The starting design is a 125-residue nanobody (VHH) set against a DUF3303 domain-containing protein from Alphaproteobacteria.

Target sequence: MNVFFHGTISAGFEVLKTRIEDHMAGEMGKWVSEYRLADLGDGEVMCAMNVTDMESFGSLISSPEEAQWDIDNGAKYKSYMMEEMQDG

Starting design: DVQLVESGGGSVQAGGSLRLSCAASGKLDGNYVVGWFRQAPGKEREGVAAGIVEFGGFYYADSVKGRFTVSLDNAENTVYLQMNSLKPEDTALYYCAAWDSGDGYNFDDGNADYWGQGTQVTVSS

Backbone model:
Amino acid sequence: MNVFFHGTISAGFEVLKTRIEDHMAGEMGKWVSEYRLADLGDGEVMCAMNVTDMESFGSLISSPEEAQWDIDNGAKYKSYMMEEMQDG
Amino acid sequence: DVQLVESGGGSVQAGGSLRLSCAASGKLDGNYVVGWFRQAPGKEREGVAAGIVEFGGFYYADSVKGRFTVSLDNAENTVYLQMNSLKPEDTALYYCAAWDSGDGYNFDDGNADYWGQGTQVTVSS
């Protein structure tokens, strides 16, 4: 896993889950090999992803269409890059 | 706070290339969105390219896809716009822009938190 999102979604966890499933069935599935989605309750969510094509992934999430979807569903999140710690 | 200073503008013949630079005074990392906008005479300012710094992937306006490429130099804290196959229609004042985070970012209306003063690009026939 190399990308992490933490935030809230006013429309609720199931709306986010469906959106991610739809994306994985489409173009995002070419650039993300796996993900884990967690429902923290009260609209709070976390998602870890293994992004294999960061350029294409970044282009998708920066698109006007994704920005509008976030507005329409009250999605607000922070993004983090993750690097697996090396064994000593 | 971030201050943005553009450079690299100039005049070039159609089909030519230019590379614009945007030097940032603060570190552009994490959830920062950076982008390029342009304004031709008598037209509204329009988005050229933008993306979240940490991911390195950028969304491009249809009019520049395949000709323009954004890149980042973390060591120099600089964003570049490589412009190839330039057309007279690309003549404009080009601005570097940044948002503190992806929240509220809007490519179409150019609501960036920080703007440069712009650098002129002129493409002649």
């Amino acid at each position: 896993m190399n990308v992490f999102f933490h935030g809230t979604i006013s429309a609720g966890f199931e709306v986010l889950k469906t959106r991610i499933e739809d994306h994985m069935a489409g173009e995002m599935g070419k650039w993300v090999s796996e993900y884990r989605l967690a429902d923290l309750g009260d609209g709070e969510v976390m998602c870890a992803m293994n992004v294999t094509d960061m350029e294409s992934f970044g282009s998708l999430i920066s698109s006007p269409e994704e920005a509008q979807w976030d507005i329409d569903n009250g999605a607000k999140y922070k993004s983090y890059m993750m690097e697996e710690m090396q064994d000593g | 706070d971030v201050q943005l200073v553009e450079s690299g503008g100039g005049s070039v013949q159609a089909g030519g290339s230019l590379r614009l630079s945007c030097a940032a005074s603060g570190k552009l990392d994490g959830n920062y969105v950076v982008g390029w906008f342009r304004q031709a005479p008598g037209k509204e300012r329009e988005g050229v390219a933008a993306g979240i710094v940490e991911f390195g992937g950028f969304y491009y306006a249809d009019s520049v896809k395949g000709r323009f490429t954004v890149s980042l130099d973390n060591a120099e804290n600089t964003v570049y716009l490589q412009m190839n196959s330039l057309k007279p229609e690309d003549t404009a004042l080009y601005y570097c822009a940044a948002w503190d985070s992806g929240d509220g970012y809007n490519f179409d209306d150019g609501n960036a938190d920080y703007w440069g003063q712009g650098t002129q690009v002129t493409v002649s026939s």

All structures and binding changes here are computed, not measured at the bench. Residues are numbered sequentially along each chain, without an antibody numbering scheme.

CDR2 makes most of the initial contact. Binder Phe55 sits between a target helix (Met54, Phe57, Gly58, Ile61) and strands (Val3, Ser79, Met81), and also meets target Phe5. Binder Ile52 touches target Ile61, binder Glu54 touches target Met81, and binder Tyr59 lies along target Ser62 to Pro64. The backbone of binder Phe58 hydrogen-bonds to target Ser59. In the other loops, binder Asn31 and Tyr105 hydrogen-bond to the target backbone at Ser79 and Ser62, respectively, and binder Phe107 rests on target Pro64.

Each trial starts from the best design so far, called the parent sequence.

## Trial 1: G57N

Against the parent sequence, G57N is predicted to make a poorer binder. Gly57 in CDR2 skims the target helix at Met54, Glu55, Gly58, Ser59 and Ser62. With asparagine there, the binder has no reliable placement, possibly because the helix leaves little room for a side chain. Gly57 stays.

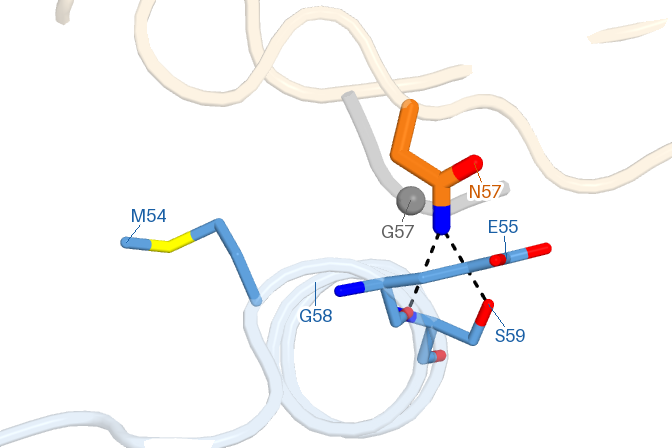
G57N beside target Met54, Glu55, Gly58 and Ser59, with the old residue in gray, the new in orange and the target's in blue. Throughout, dashed lines are the polar contacts of just the one model drawn; a bond that most other predictions lack is treated as absent in the text.

## Trial 2: G104Y

If G104Y were made, binding would probably be improved. Gly104 in CDR3 has no consistent contact, whereas tyrosine reaches target Asp70 and Ile71 on a helix and Lys76 on a strand. The backbone of binder Gly102 also gains a hydrogen bond to that lysine. The ring seems to add an anchor for the loop, and Tyr104 is carried forward.

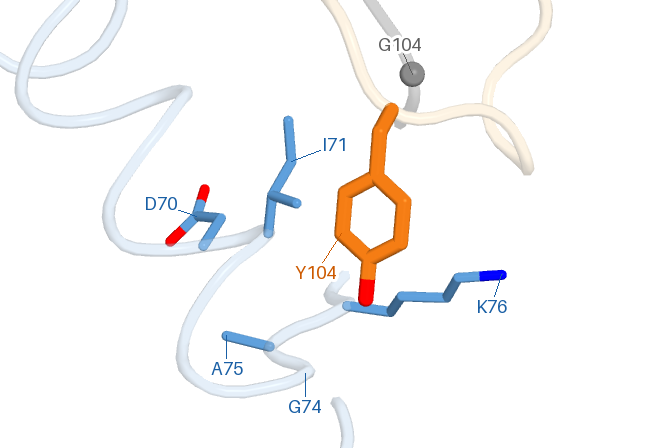
G104Y with target Asp70, Ile71, Gly74, Ala75 and Lys76.

## Trial 3: F55Q

The F55Q variant's predicted affinity decreases sharply. Binder Phe55 occupies a largely hydrophobic site that includes target Val3, Phe5, Met54, Phe57, Ile61 and Met81. The glutamine variant cannot be positioned with confidence. A flexible, polar amide is probably a poor substitute for a ring among these side chains, and Phe55 is retained.

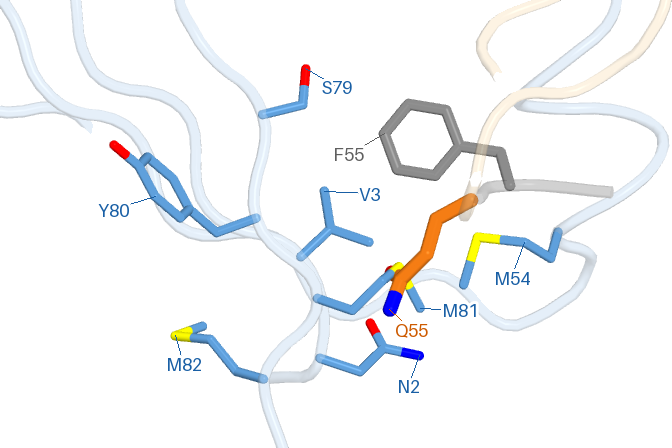
F55Q laid onto the parent's pose, near target Val3, Met54, Ser79 and Met81.

## Trial 4: F55Y

Bearing F55Y, the binder is predicted to bind with about the same strength. Tyrosine keeps most of the phenylalanine's contacts, loses target Phe5 and forms a hydrogen bond to target Ser79. The site appears to accept a polar group when the ring remains and a bonding partner is near. With no clear gain, the parent sequence keeps Phe55.

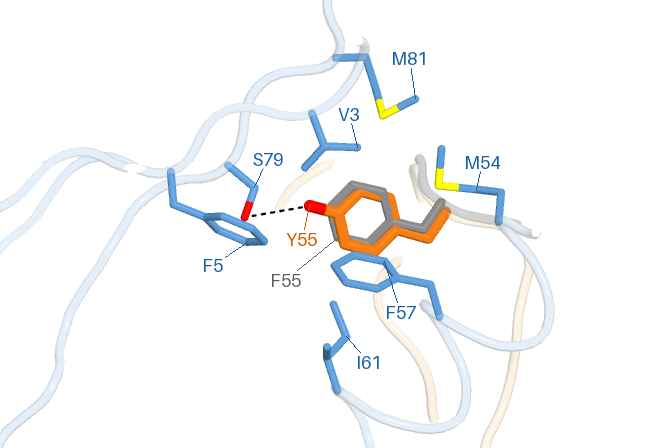
F55Y among target Val3, Phe5, Met54, Phe57, Ile61, Ser79 and Met81.

## Trial 5: G51N

Note: G51N is expected to weaken the complex greatly. Gly51 in CDR2 only grazes target Ser62, yet the asparagine variant has no dependable binding geometry. So light a contact does not explain the loss, though glycine may permit a loop shape that a side chain disturbs. The change is dropped.

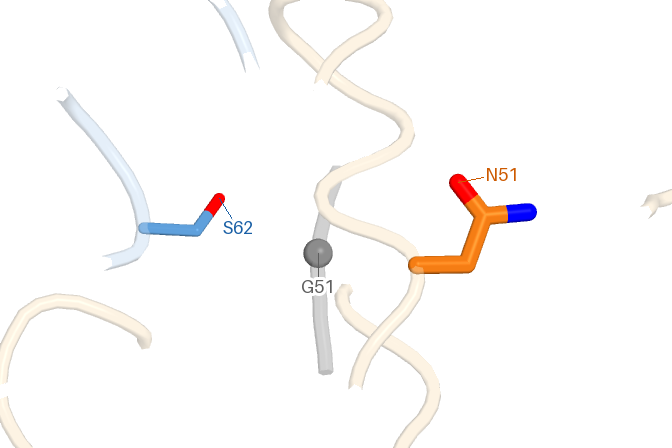
G51N laid onto the parent's pose, beside target Ser62.

## Trial 6: G57I

Per the model, G57I probably lowers affinity by a wide margin. Binder Gly57 lies lightly against target Glu55, Gly58, Ser59 and Ser62, and isoleucine leaves the complex poorly defined. Both a polar and a hydrophobic replacement now fare badly, suggesting a limit on space or backbone shape. Gly57 stays.

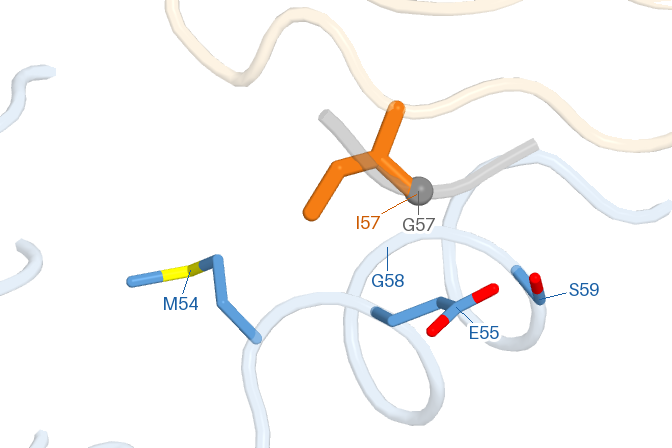
G57I next to target Met54, Glu55, Gly58 and Ser59.

## Trial 7: Y105V

Compared with the parent sequence, Y105V is predicted to give a weaker binder. Tyr105 in CDR3 leans on target Ser62 and Ala67 and hydrogen-bonds to the Ser62 backbone. The variant's placement is uncertain, but valine has no hydroxyl and is probably too short to span the same gap. Tyr105 is kept.

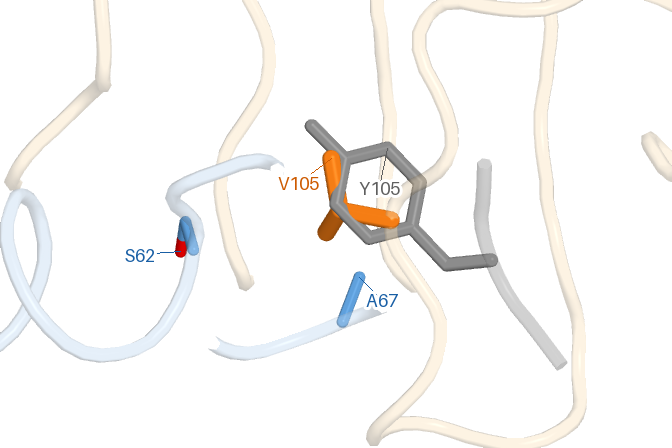
Y105V with target Ser62 and Ala67.

## Trial 8: F107V

With F107V, binding would probably be compromised. Both residues at this CDR3 position touch target Pro64, so no contact partner is lost. Aromatic faces stack well against proline rings, and the smaller valine may simply make a poorer version of that contact. Phe107 remains.

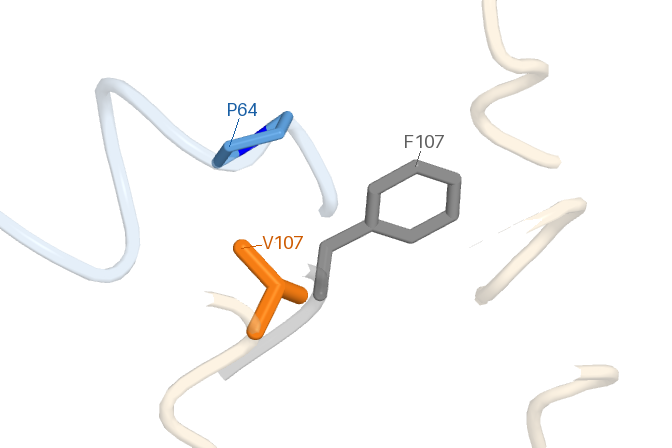
F107V beside target Pro64.

## Trial 9: Y104I

The Y104I variant's computed affinity decreases. Binder Tyr104 lies across target Asp70, Ile71 and Lys76, while isoleucine yields no trustworthy arrangement of the complex. Hydrophobicity alone seems insufficient here, and the reach, flat face or hydroxyl of tyrosine may matter. The parent sequence stands.

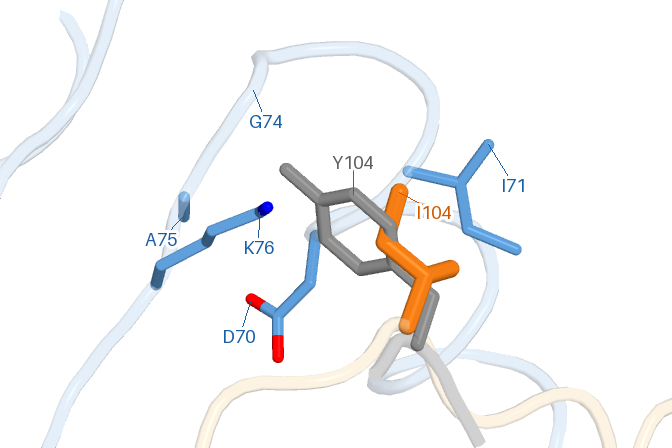
Y104I near target Asp70, Ile71, Gly74, Ala75 and Lys76.

## Trial 10: F55G, Y59F and Y105W

Bearing F55G, Y59F and Y105W, the binder is predicted to bind far less strongly. These changes remove the ring from the target's hydrophobic site, delete a hydroxyl near target Ser62 to Pro64, and put a larger ring by target Ser62 and Ala67. No convincing complex emerges. Loss of binder Phe55 is a plausible cause, given F55Q, but the effects cannot be separated. None is kept.

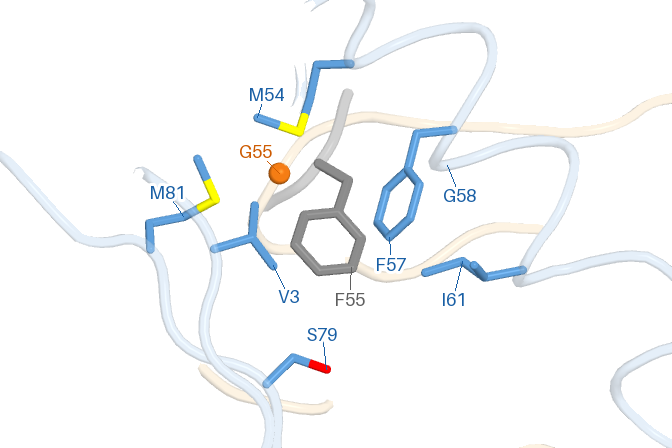
F55G laid onto the parent's pose, among target Val3, Met54, Phe57, Ile61 and Met81.

## Trial 11: Y59R

Note: Y59R is expected to weaken the complex severely. Tyr59 in CDR2 covers target Ser62, Ser63 and Pro64, where one helix turns into the next. With arginine, the binder is not reliably placed. A flexible, charged chain probably suits this uncharged corner less well than a ring does. Tyr59 stays.

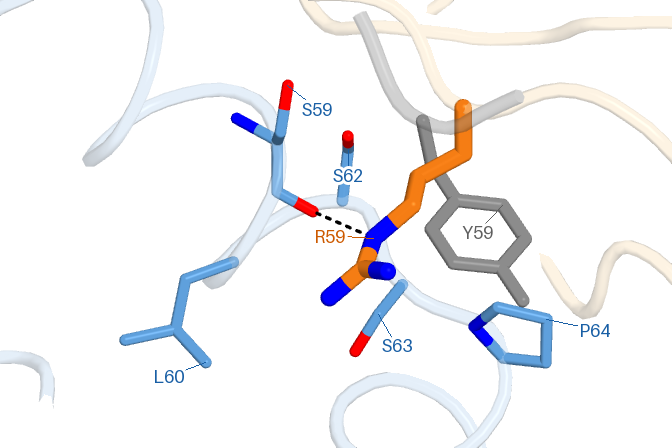
Y59R with target Ser59, Leu60, Ser62, Ser63 and Pro64.

## Trial 12: E54I

Per the model, E54I probably boosts affinity greatly. In the parent sequence, Glu54 of CDR2 only brushes target Met81, whereas isoleucine settles along the target strand at Ser79, Tyr80 and Met81. The likely benefit is added nonpolar contact, along with removal of a charge from the rim of the hydrophobic site. Ile54 joins Tyr104 in the parent sequence.

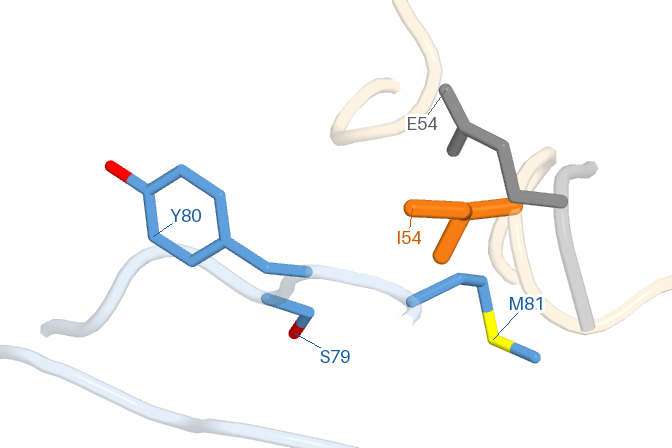
E54I alongside target Ser79, Tyr80 and Met81.

## Trial 13: Y104F

Against the parent sequence, Y104F is predicted to leave a poorer binder. Phenylalanine still meets target Asp70, Ile71, Gly74 and Lys76, but no longer Ala75. The backbone hydrogen bond from binder Gly102 to target Lys76 also disappears. Since only the hydroxyl is removed, it may help seat the ring and the neighboring loop. Tyr104 is retained.

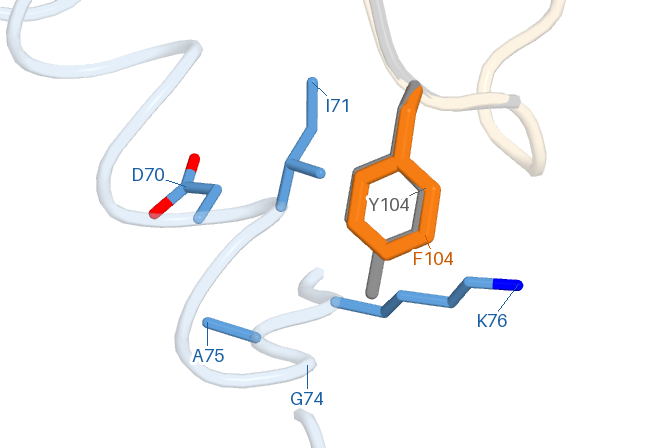
Y104F with target Asp70, Ile71, Gly74, Ala75 and Lys76.

## Trial 14: Y104G

If Y104G were made, restoring the starting residue, binding would probably suffer. Glycine holds none of the ring's contacts between target Asp70 and Lys76. Binder Gly102 loses its hydrogen bond to target Lys76, and binder Asn31 loses touch with target Lys78. Binder Asp103 now meets target Lys76, apparently without making up the difference. Tyr104 stays.

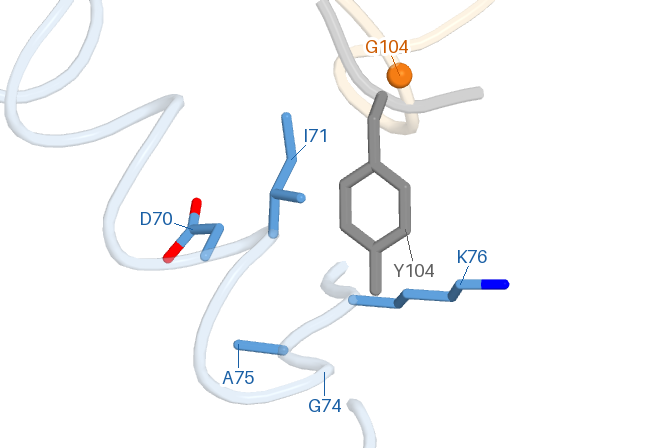
Y104G beside target Asp70, Ile71, Gly74, Ala75 and Lys76.

## Trial 15: F58T

The F58T variant's modelled affinity falls steeply. Phe58 in CDR2 hydrogen-bonds to target Ser59 through its backbone, which threonine could in principle also do, yet the variant has no well-defined position on the target. The contacts do not explain this, although the ring may support the binder's own loop. Phe58 is kept.

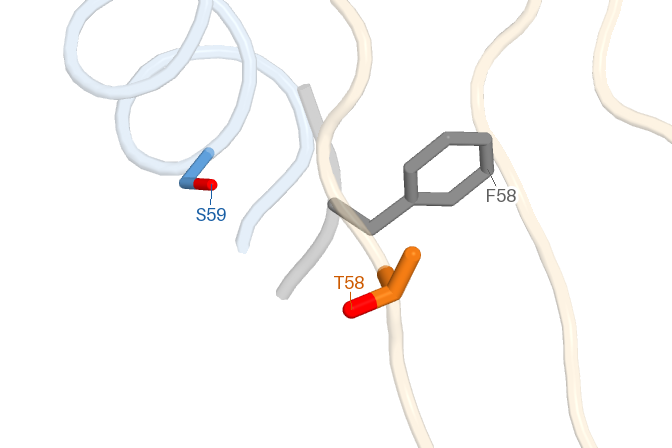
F58T next to target Ser59.

## Trial 16: N106S

Bearing N106S, the binder is predicted to bind more strongly. Asn106 in CDR3 has no persistent target contact, and serine only just reaches target Ile71. That is little to account for the gain, and the smaller residue may instead help the loop settle between binder Tyr105 and Phe107. Ser106 is carried forward.

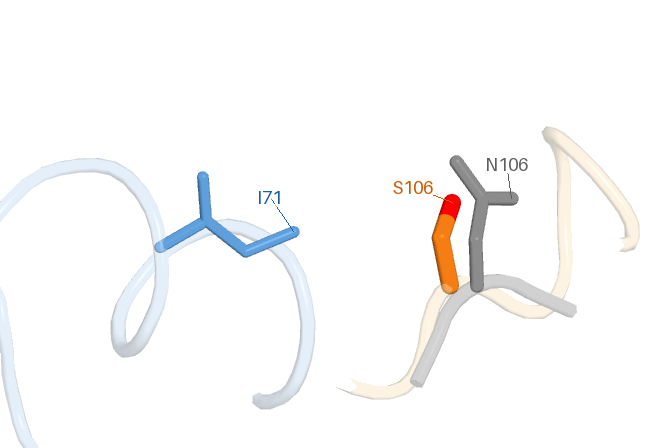
N106S near target Ile71.

## Trial 17: G30S, Y32S and F55Y

Note: G30S, Y32S and F55Y together are expected to strengthen the complex. Neither CDR1 position, 30 or 32, engages the target steadily before or after. Binder Tyr55 keeps contact with target Val3, Met54, Phe57 and Ser79, adds Gly58 and a hydrogen bond to Ser79, and gives up Phe5, Ile61 and Met81. F55Y alone is about neutral in trial 4, so the serines or the newer parent sequence may contribute, but no single change can be credited. All three are adopted.

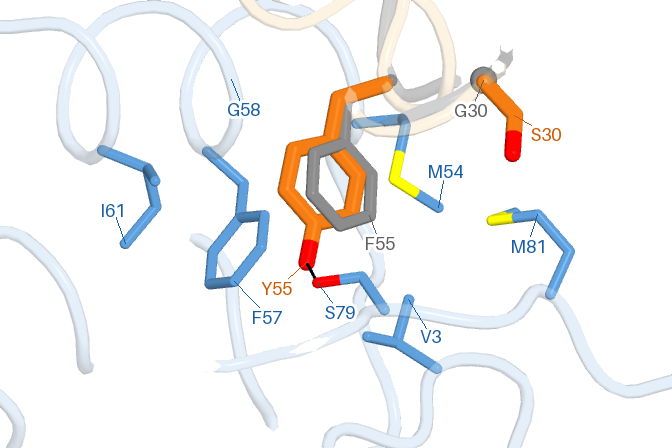
F55Y and G30S, with target Val3, Met54, Phe57, Gly58, Ile61, Ser79 and Met81.

## Trial 18: N31D, G57P and Y105A

Per the model, combining N31D, G57P and Y105A probably lowers affinity drastically. Binder Asn31 touches target Lys78 and Ser79 and bonds to the Ser79 backbone, and aspartate lacks its amide donor. Proline restricts the binder backbone where Gly57 skirts the target helix, while alanine removes the Tyr105 ring from target Ser62 and Ala67. The variant cannot be placed reliably, and any of these changes could contribute. All are dropped.

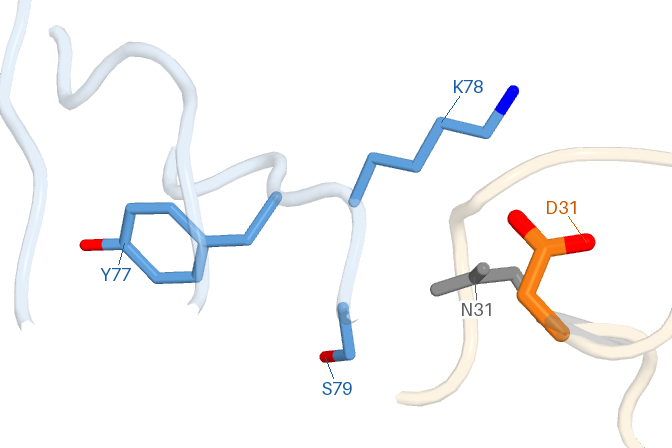
N31D laid onto the parent's pose, beside target Tyr77, Lys78 and Ser79.

## The resulting design

The best design overall carries G30S, Y32S, E54I, F55Y, G104Y and N106S. It is predicted to bind far better than the starting design, with a confidently modelled interface.

Final sequence: DVQLVESGGGSVQAGGSLRLSCAASGKLDSNSVVGWFRQAPGKEREGVAAGIVIYGGFYYADSVKGRFTVSLDNAENTVYLQMNSLKPEDTALYYCAAWDSGDYYSFDDGNADYWGQGTQVTVSS

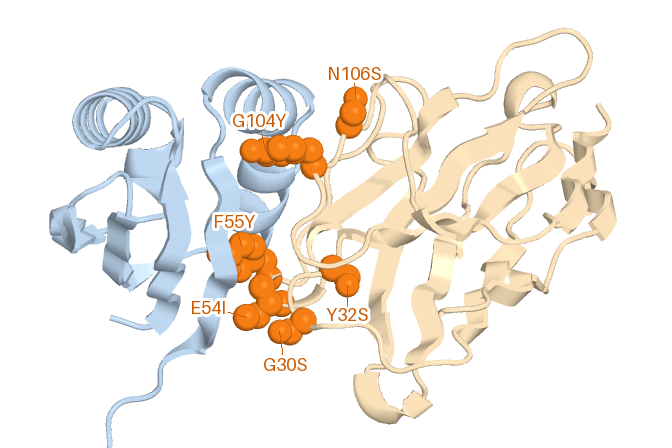
The whole final complex, with the target in pale blue, the binder in pale orange and side chains that differ from the start as orange spheres.

## What this target wants

The predictions favor an aromatic ring at binder position 55, in the hydrophobic site around target Val3, Met54 and Phe57. Either phenylalanine or tyrosine serves. Next to it, at binder position 54, nonpolar isoleucine is strongly preferred to glutamate against the target strand from Ser79 to Met81.

Further binder rings spread the interface: Tyr59 and Phe107 around target Pro64, Tyr105 on target Ser62 and Ala67, and Tyr104 across target Asp70, Ile71 and Lys76. At binder position 104, tyrosine outperforms glycine, isoleucine and even phenylalanine. Hydrogen bonds involving backbone atoms link binder Asn31 to target Ser79, binder Phe58 to target Ser59, binder Ile52 and Tyr105 to target Ser62, and binder Gly102 to target Lys76.

Among binder positions with little side-chain contact, the predictions favor glycine at 51 and 57, phenylalanine at 58 and serine at 106. Serines at 30 and 32 are supported only in combination with Tyr55. The changes to avoid, on these predictions, are adding bulk at binder Gly51 or Gly57 and trading the interface rings for smaller, nonaromatic or charged side chains.